The surface this minibinder covers on RlpA, a probable bacterial endolytic peptidoglycan transglycosylase, is built largely from loops, with exposed hydrophobic side chains lying among charged ones. Every structure described here is a computational estimate, as is every gain, loss or neutral effect; none is measured.

Target sequence: MSWFPENSSVNHAASTSPDVLMDTKNRFHVAEGKASYYGKEFHGRKTASGEHFNRFNFTAAHRSLAFGTNVKVTNLDNGKNVMVRINDRGPFMKGRIIDVSPAAAREIGLYGTGTANVRIEAYN

Starting binder sequence: QPEIDLPLDRERYAEINRLGSRALKRAEAAGNADAMTRAIESAVEEYVSGSMSFDELKAWLRAQ

This is the structural model for those sequences.
Amino acid sequence: MSWFPENSSVNHAASTSPDVLMDTKNRFHVAEGKASYYGKEFHGRKTASGEHFNRFNFTAAHRSLAFGTNVKVTNLDNGKNVMVRINDRGPFMKGRIIDVSPAAAREIGLYGTGTANVRIEAYN
Amino acid sequence: QPEIDLPLDRERYAEINRLGSRALKRAEAAGNADAMTRAIESAVEEYVSGSMSFDELKAWLRAQ
Repeated sequence: MSWFPENSSVNHAASTSPDVLMDTKNRFHVAEGKASYYGKEFHGRKTASGEHFNRFNFTAAHRSLAFGTNVKVTNLDNGKNVMVRINDRGPFMKGRIIDVSPAAAREIGLYGTGTANVRIEAYN
Repeated sequence: QPEIDLPLDRERYAEINRLGSRALKRAEAAGNADAMTRAIESAVEEYVSGSMSFDELKAWLRAQ
């Protein structure tokens, strides 16, 4: 049976992305909410995991997901997504579910808008 | 740098996250992470709405 991928909005990354491979992984958490991103002034500061924040890495803050968890963040406004690794805690504002690095924000078009509605999918 | 949201300036947002992360780390060690997350969210909402000053929020976060 042929499987037709759902409507993908423009994806500037190659379509051979590991999204298909991640469908065979154990997805254990799905949520929707607002994402924002770290200001550049956080670069070099120690995160809650003890790792130093690097604005060029694909990392994120989440209130409760274990450090090292891989999370697919999909910007619901444009359909773009990025994989990030949890290495920090927060955000603590109501309605905000994840803060991503500037590199990740640029990947999903969040950098220009400041915030976006996202879906996050955590994988083991 | 764009002002991306709102009732918080950049420095206060960073301080809230720093103090909140410390409080949450202590709560995780005590097995209370979920309750502490909700309490921090409520305290930040009180600050944002004007029901609590920034100094009061900092003192509360430090006490957790």

The 64-residue binder engages through an N-terminal loop and two helices. Its L8, Y13, L24, I40 and V44 gather around target F92 and M93, while its D5, R10, E28 and E41 form salt bridges with target R96, E41, R89 and R63, respectively. Each variant is made from the current lead and compared with it, beginning with this design.

With L to I at position 8, predicted binding improves. In the binder's loop, leucine rests against target M93, whereas isoleucine only grazes it, and binder D5 gains a backbone hydrogen bond to target R96. The β-branched side chain may help by adjusting the loop's shape. This variant becomes the current lead.

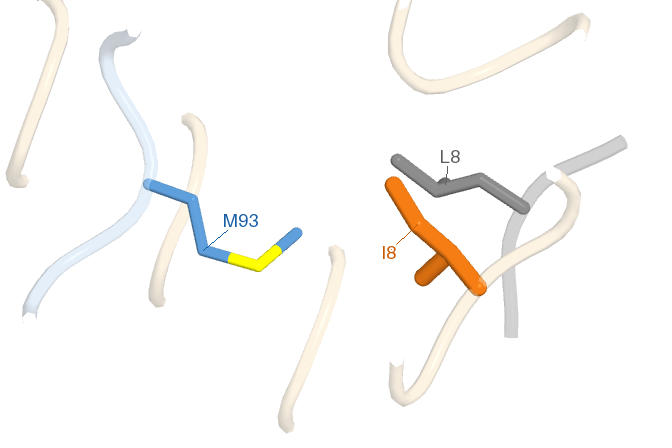
L to I at position 8 beside target M93, with the old side chain gray, the new one orange and the target blue. Dashes in these pictures mark polar contacts in a single prediction; only those that persist from model to model count as bonds in the text.

Between the current lead and the variant with N to A at position 17, the better predicted binder is the lead. N17, in the first helix, lightly contacts target R89, P91, F92 and D99. With alanine, no reliable binding arrangement emerges, so a role for the lost polar amide can only be inferred.

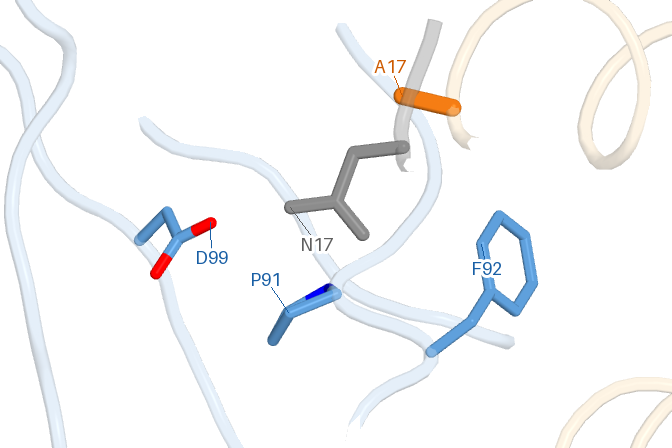
N to A at position 17, with target P91, F92 and D99.

For N to F at position 17, computed affinity worsens. Again the binder cannot be placed with confidence. Since both a small and a large nonpolar residue fare worse, the site may need asparagine's combination of size and polarity. N17 stays.

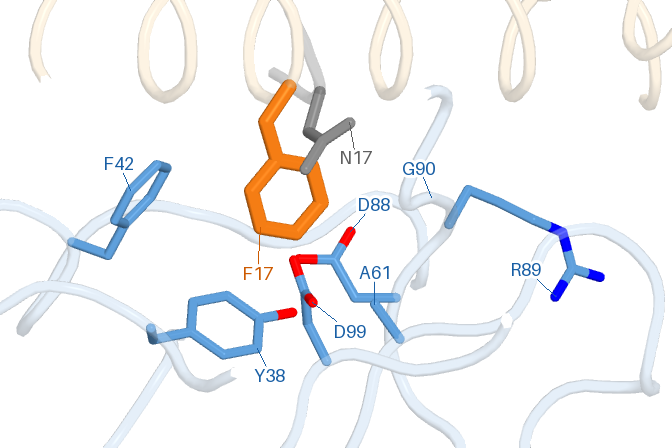
N to F at position 17, with target residues including Y38, F42, R89 and D99.

The replacement E to M at position 3 gives about the same predicted affinity. Glutamate in this loop has no consistent partner, and methionine only brushes target S36, Y37 and G39, probably burying too little surface to matter. The lead keeps E3.

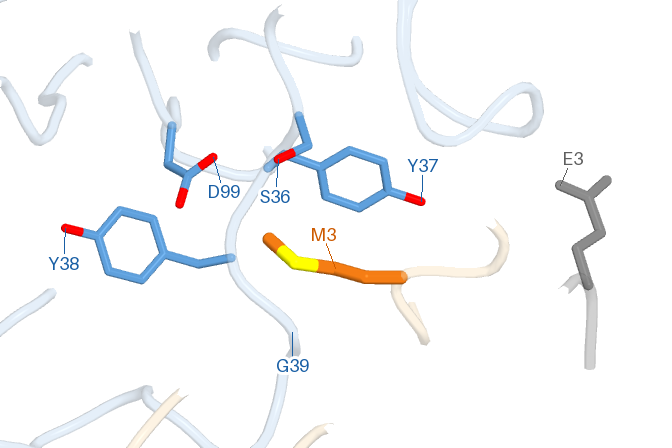
E to M at position 3 near target S36, Y37 and G39, with the old binder overlaid on the new pose.

Changing E to Q at position 45 leaves the binder's expected affinity essentially unchanged. Either side chain reaches from the second helix to just meet target K94. Elsewhere, binder R10 trades its salt bridge with target E41 for a hydrogen bond to the backbone of target Y37. The charge at position 45 appears to contribute little, and the replacement is not kept.

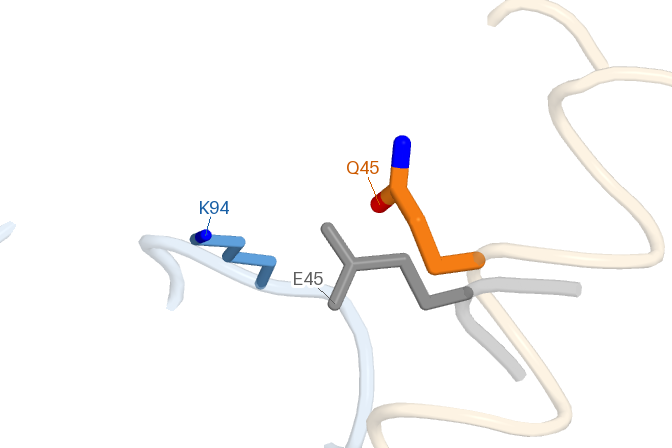
E to Q at position 45, with target K94.

The predicted consequence of S to A at position 21 is stronger binding. Serine in the first helix hydrogen-bonds to the backbone of target R89, while alanine makes only light contact with target A48, R89 and F92. Alanine favors helices and has no hydroxyl to strip of water, which may outweigh the lost bond. A21 is carried forward.

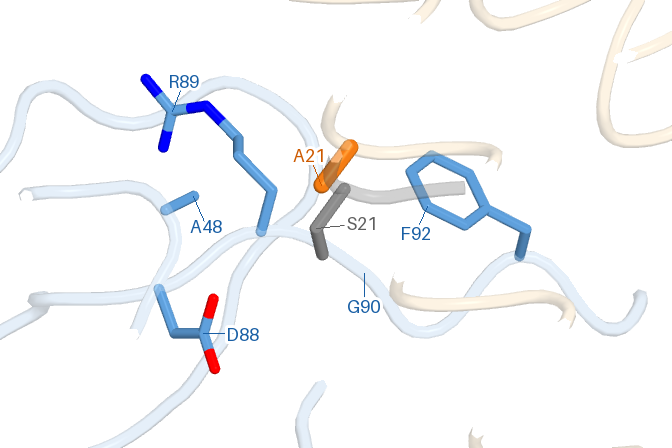
S to A at position 21, with target A48, R89 and F92.

When I to V at position 40 accompanies E to M at position 45, modelled binding gets worse. In the second helix, valine still meets target F92, and methionine lies more fully against target K94 than glutamate does. These contacts do not explain the decline, and neither replacement can be singled out. Both are dropped.

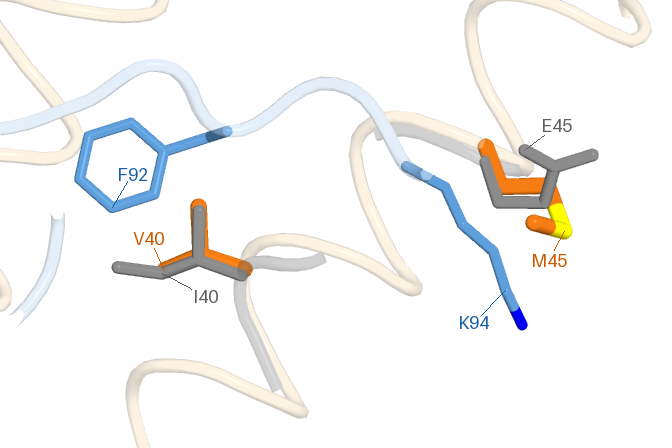
I to V at position 40 and E to M at position 45, with target F92 and K94.

Set against the variant with L to F at position 24, the current lead is expected to bind better. Leucine in the first helix sits against target R89 and F92. Phenylalanine keeps F92 but exchanges R89 for target R63 and S64, while binder Y13 picks up target P91. Despite the new contacts, the flat ring seems a poorer fit, and L24 stays.

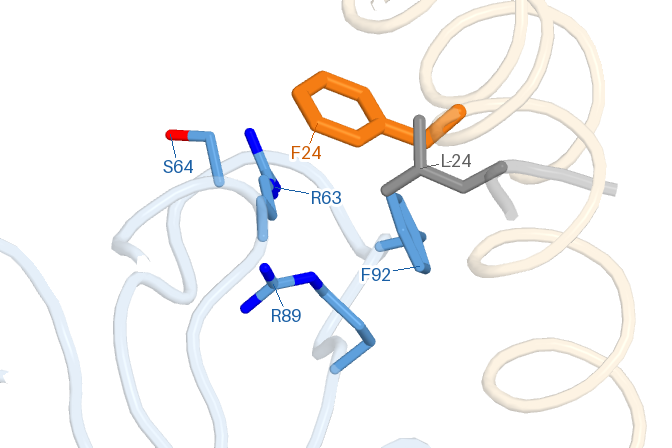
L to F at position 24, with target R63, S64, R89 and F92.

For A to Y at position 21, predicted affinity falls. Where alanine makes glancing contacts, tyrosine presses against target A48, F67 and R89, and binder E41 gains packing with target R63. However, binder L24 loses its contact with target R89, and binder E28 loses its salt bridge there. The ring plausibly crowds out its neighbors, so A21 remains.

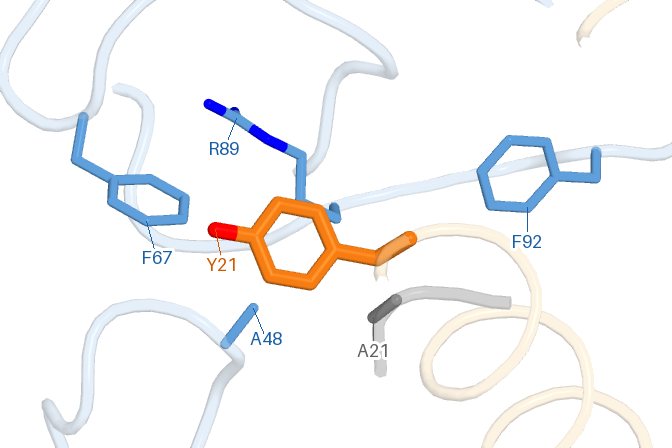
A to Y at position 21, with target A48, F67, R89 and F92.

The variant with E to M at position 41 shows a large predicted gain in affinity. The binder's glutamate, in the second helix, pairs with target R63 and lies against target K94. Methionine instead contacts target R63, F92 and M93. An exposed salt bridge competes with water, so a flexible nonpolar chain covering the hydrophobic patch is probably worth more here. This variant becomes the current lead.

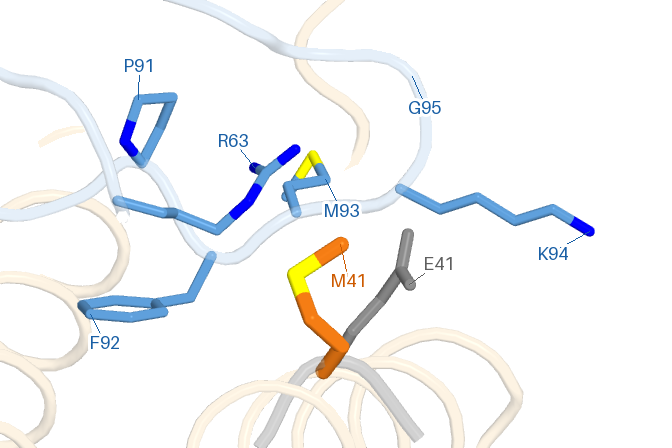
E to M at binder position 41, with target R63, F92, M93 and K94.

Replacing with leucine, E to L at position 28, makes the binder far weaker by prediction. The salt bridge from the first helix to target R89 disappears, leucine finds no lasting partner, and binder M41 loses contact with target M93. The lead retains E28.

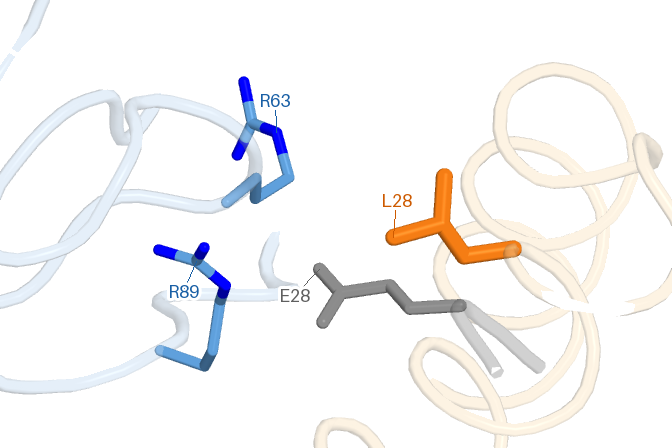
E to L at position 28, with target R63 and R89.

The computed result of E to Q at position 28 is roughly preserved binding. Glutamine also gives up the salt bridge without finding a stable contact, and binder A21 loses its packing against target R89. Loss of the bridge alone is therefore unlikely to explain the leucine result; polarity may matter more than charge. E28 stays in the lead.

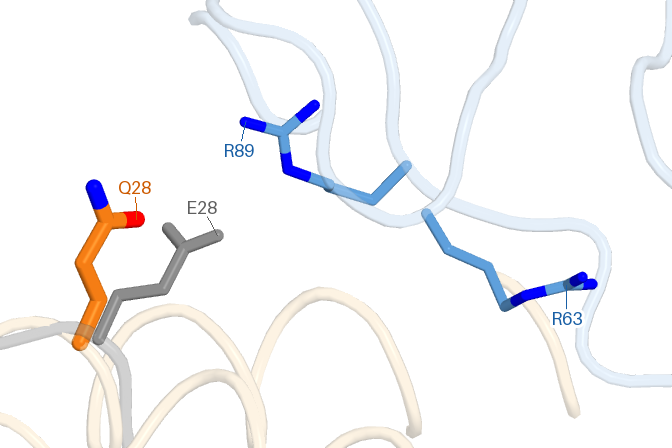
E to Q at position 28, with target R63 and R89.

With G to A at position 20 and L to V at position 24 together, predicted binding becomes much worse. Alanine meets target F92 more fully than glycine, and valine keeps leucine's partners, target R89 and F92, so the contacts offer no clear cause. The added methyl could crowd the interface, or the shorter, β-branched valine could suit the first helix poorly. Neither is kept.

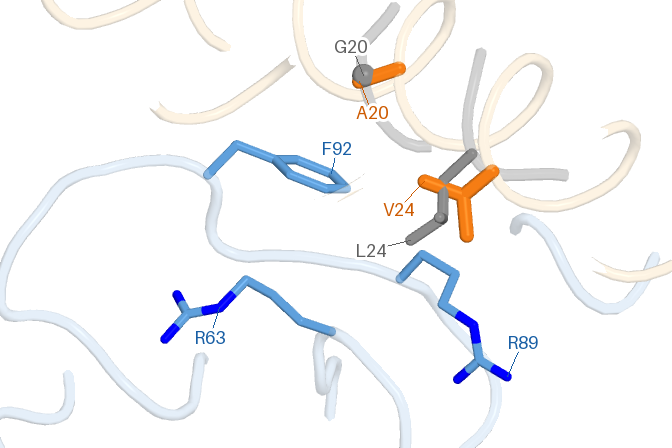
G to A at position 20 and L to V at position 24, with target R63, R89 and F92.

Of the current lead and the variant combining R to W at position 10 with N to D at position 17, the lead is by far the better predicted binder. In the first helix, tryptophan exchanges arginine's hydrogen bond to the backbone of target Y37 for packing against target G39 and E41. Aspartate keeps the contacts asparagine now makes, against target P91 and to the backbone of target F92, but puts negative charge near target D99. The binder also shifts, and its M41 leaves target M93. Repulsion and bulk are both plausible causes, and the pair is discarded.

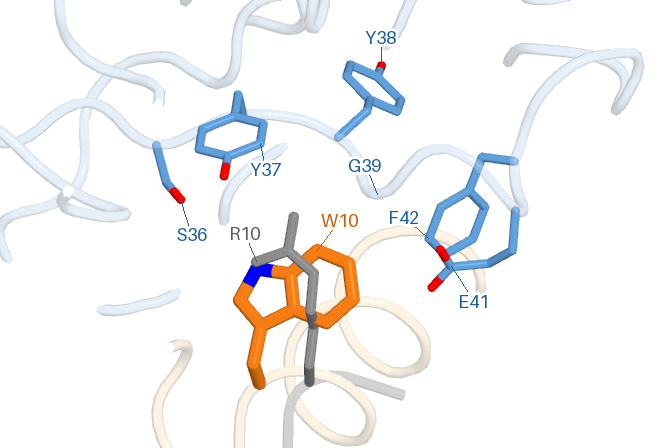
R to W at position 10, with target Y37, G39 and E41.

For Y to W at position 13, modelled affinity drops sharply. Tyrosine in the first helix lies against target M93 and D99 and hydrogen-bonds to the latter. Tryptophan retains only M93, and binder A21 loses its packing with target R89. The larger ring apparently cannot reproduce the placement of tyrosine's hydroxyl. Y13 is retained.

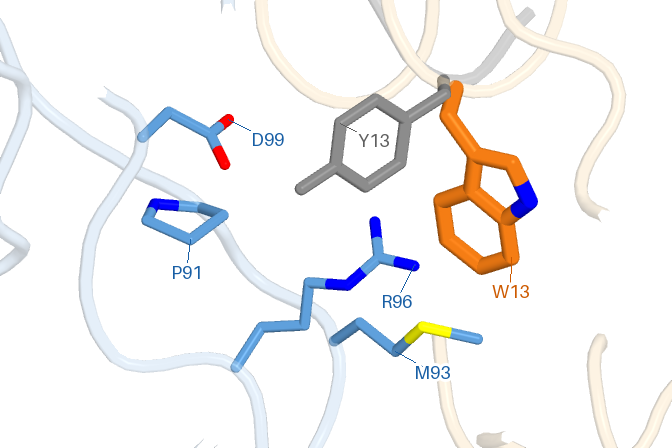
Y to W at position 13, with target P91, M93, R96 and D99.

The expected consequence of I to L at position 4 with K to R at position 25 is strengthened binding. In the loop, leucine just reaches target R96, where isoleucine has no regular contact. In the first helix, lysine only skims target A48, whereas arginine hydrogen-bonds to its backbone and rests against both it and target F67. Binder L6, L24 and V48 gain contacts with target R96, R63 and M93, respectively, although binder M41 loses M93. Arginine's broad guanidinium group may suit this edge, but the two contributions cannot be separated. Both replacements are kept.

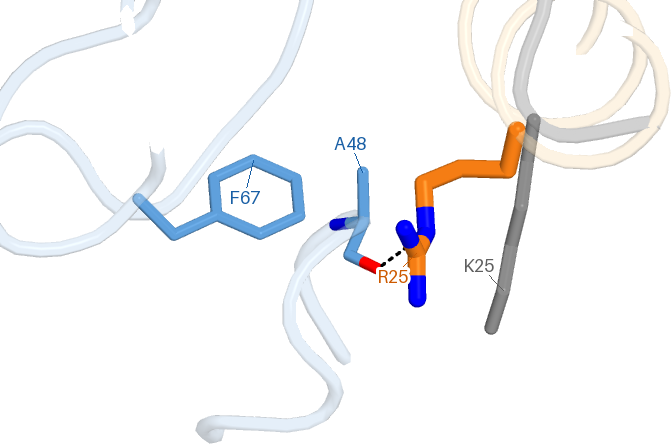
K to R at position 25, with target A48 and F67.

This variant is the best design overall, carrying L4, I8, A21, R25 and M41. It is predicted to bind far better than the starting design, and its interface is modelled with confidence.

Final binder sequence: QPELDLPIDRERYAEINRLGARALRRAEAAGNADAMTRAIMSAVEEYVSGSMSFDELKAWLRAQ

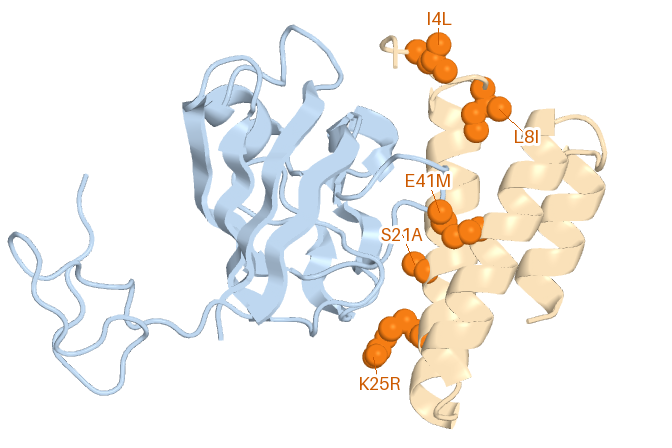
The final complex, with the target pale blue, the binder pale orange and side chains that differ from the start as orange spheres.

On this target, the predictions favor nonpolar cover for F92 and M93, supplied by binder L6, I8, L24, I40, M41, V44 and V48, with methionine much preferred to glutamate at position 41. Around that patch they favor well-placed hydrogen bonds: binder Y13 to target S36 and D99, and binder N17 to the backbone of target F92. Binder R10 and R25 also bond to the target backbone, though neither is tested alone. Binder position 21 does best with a small alanine, position 24 with leucine, and position 28 with a polar residue, charged or not. The predictions argue against aromatic rings at binder positions 17, 21 and 24, tryptophan at 13, alanine at 17, leucine at 28 and, less certainly, negative charge beside target D99.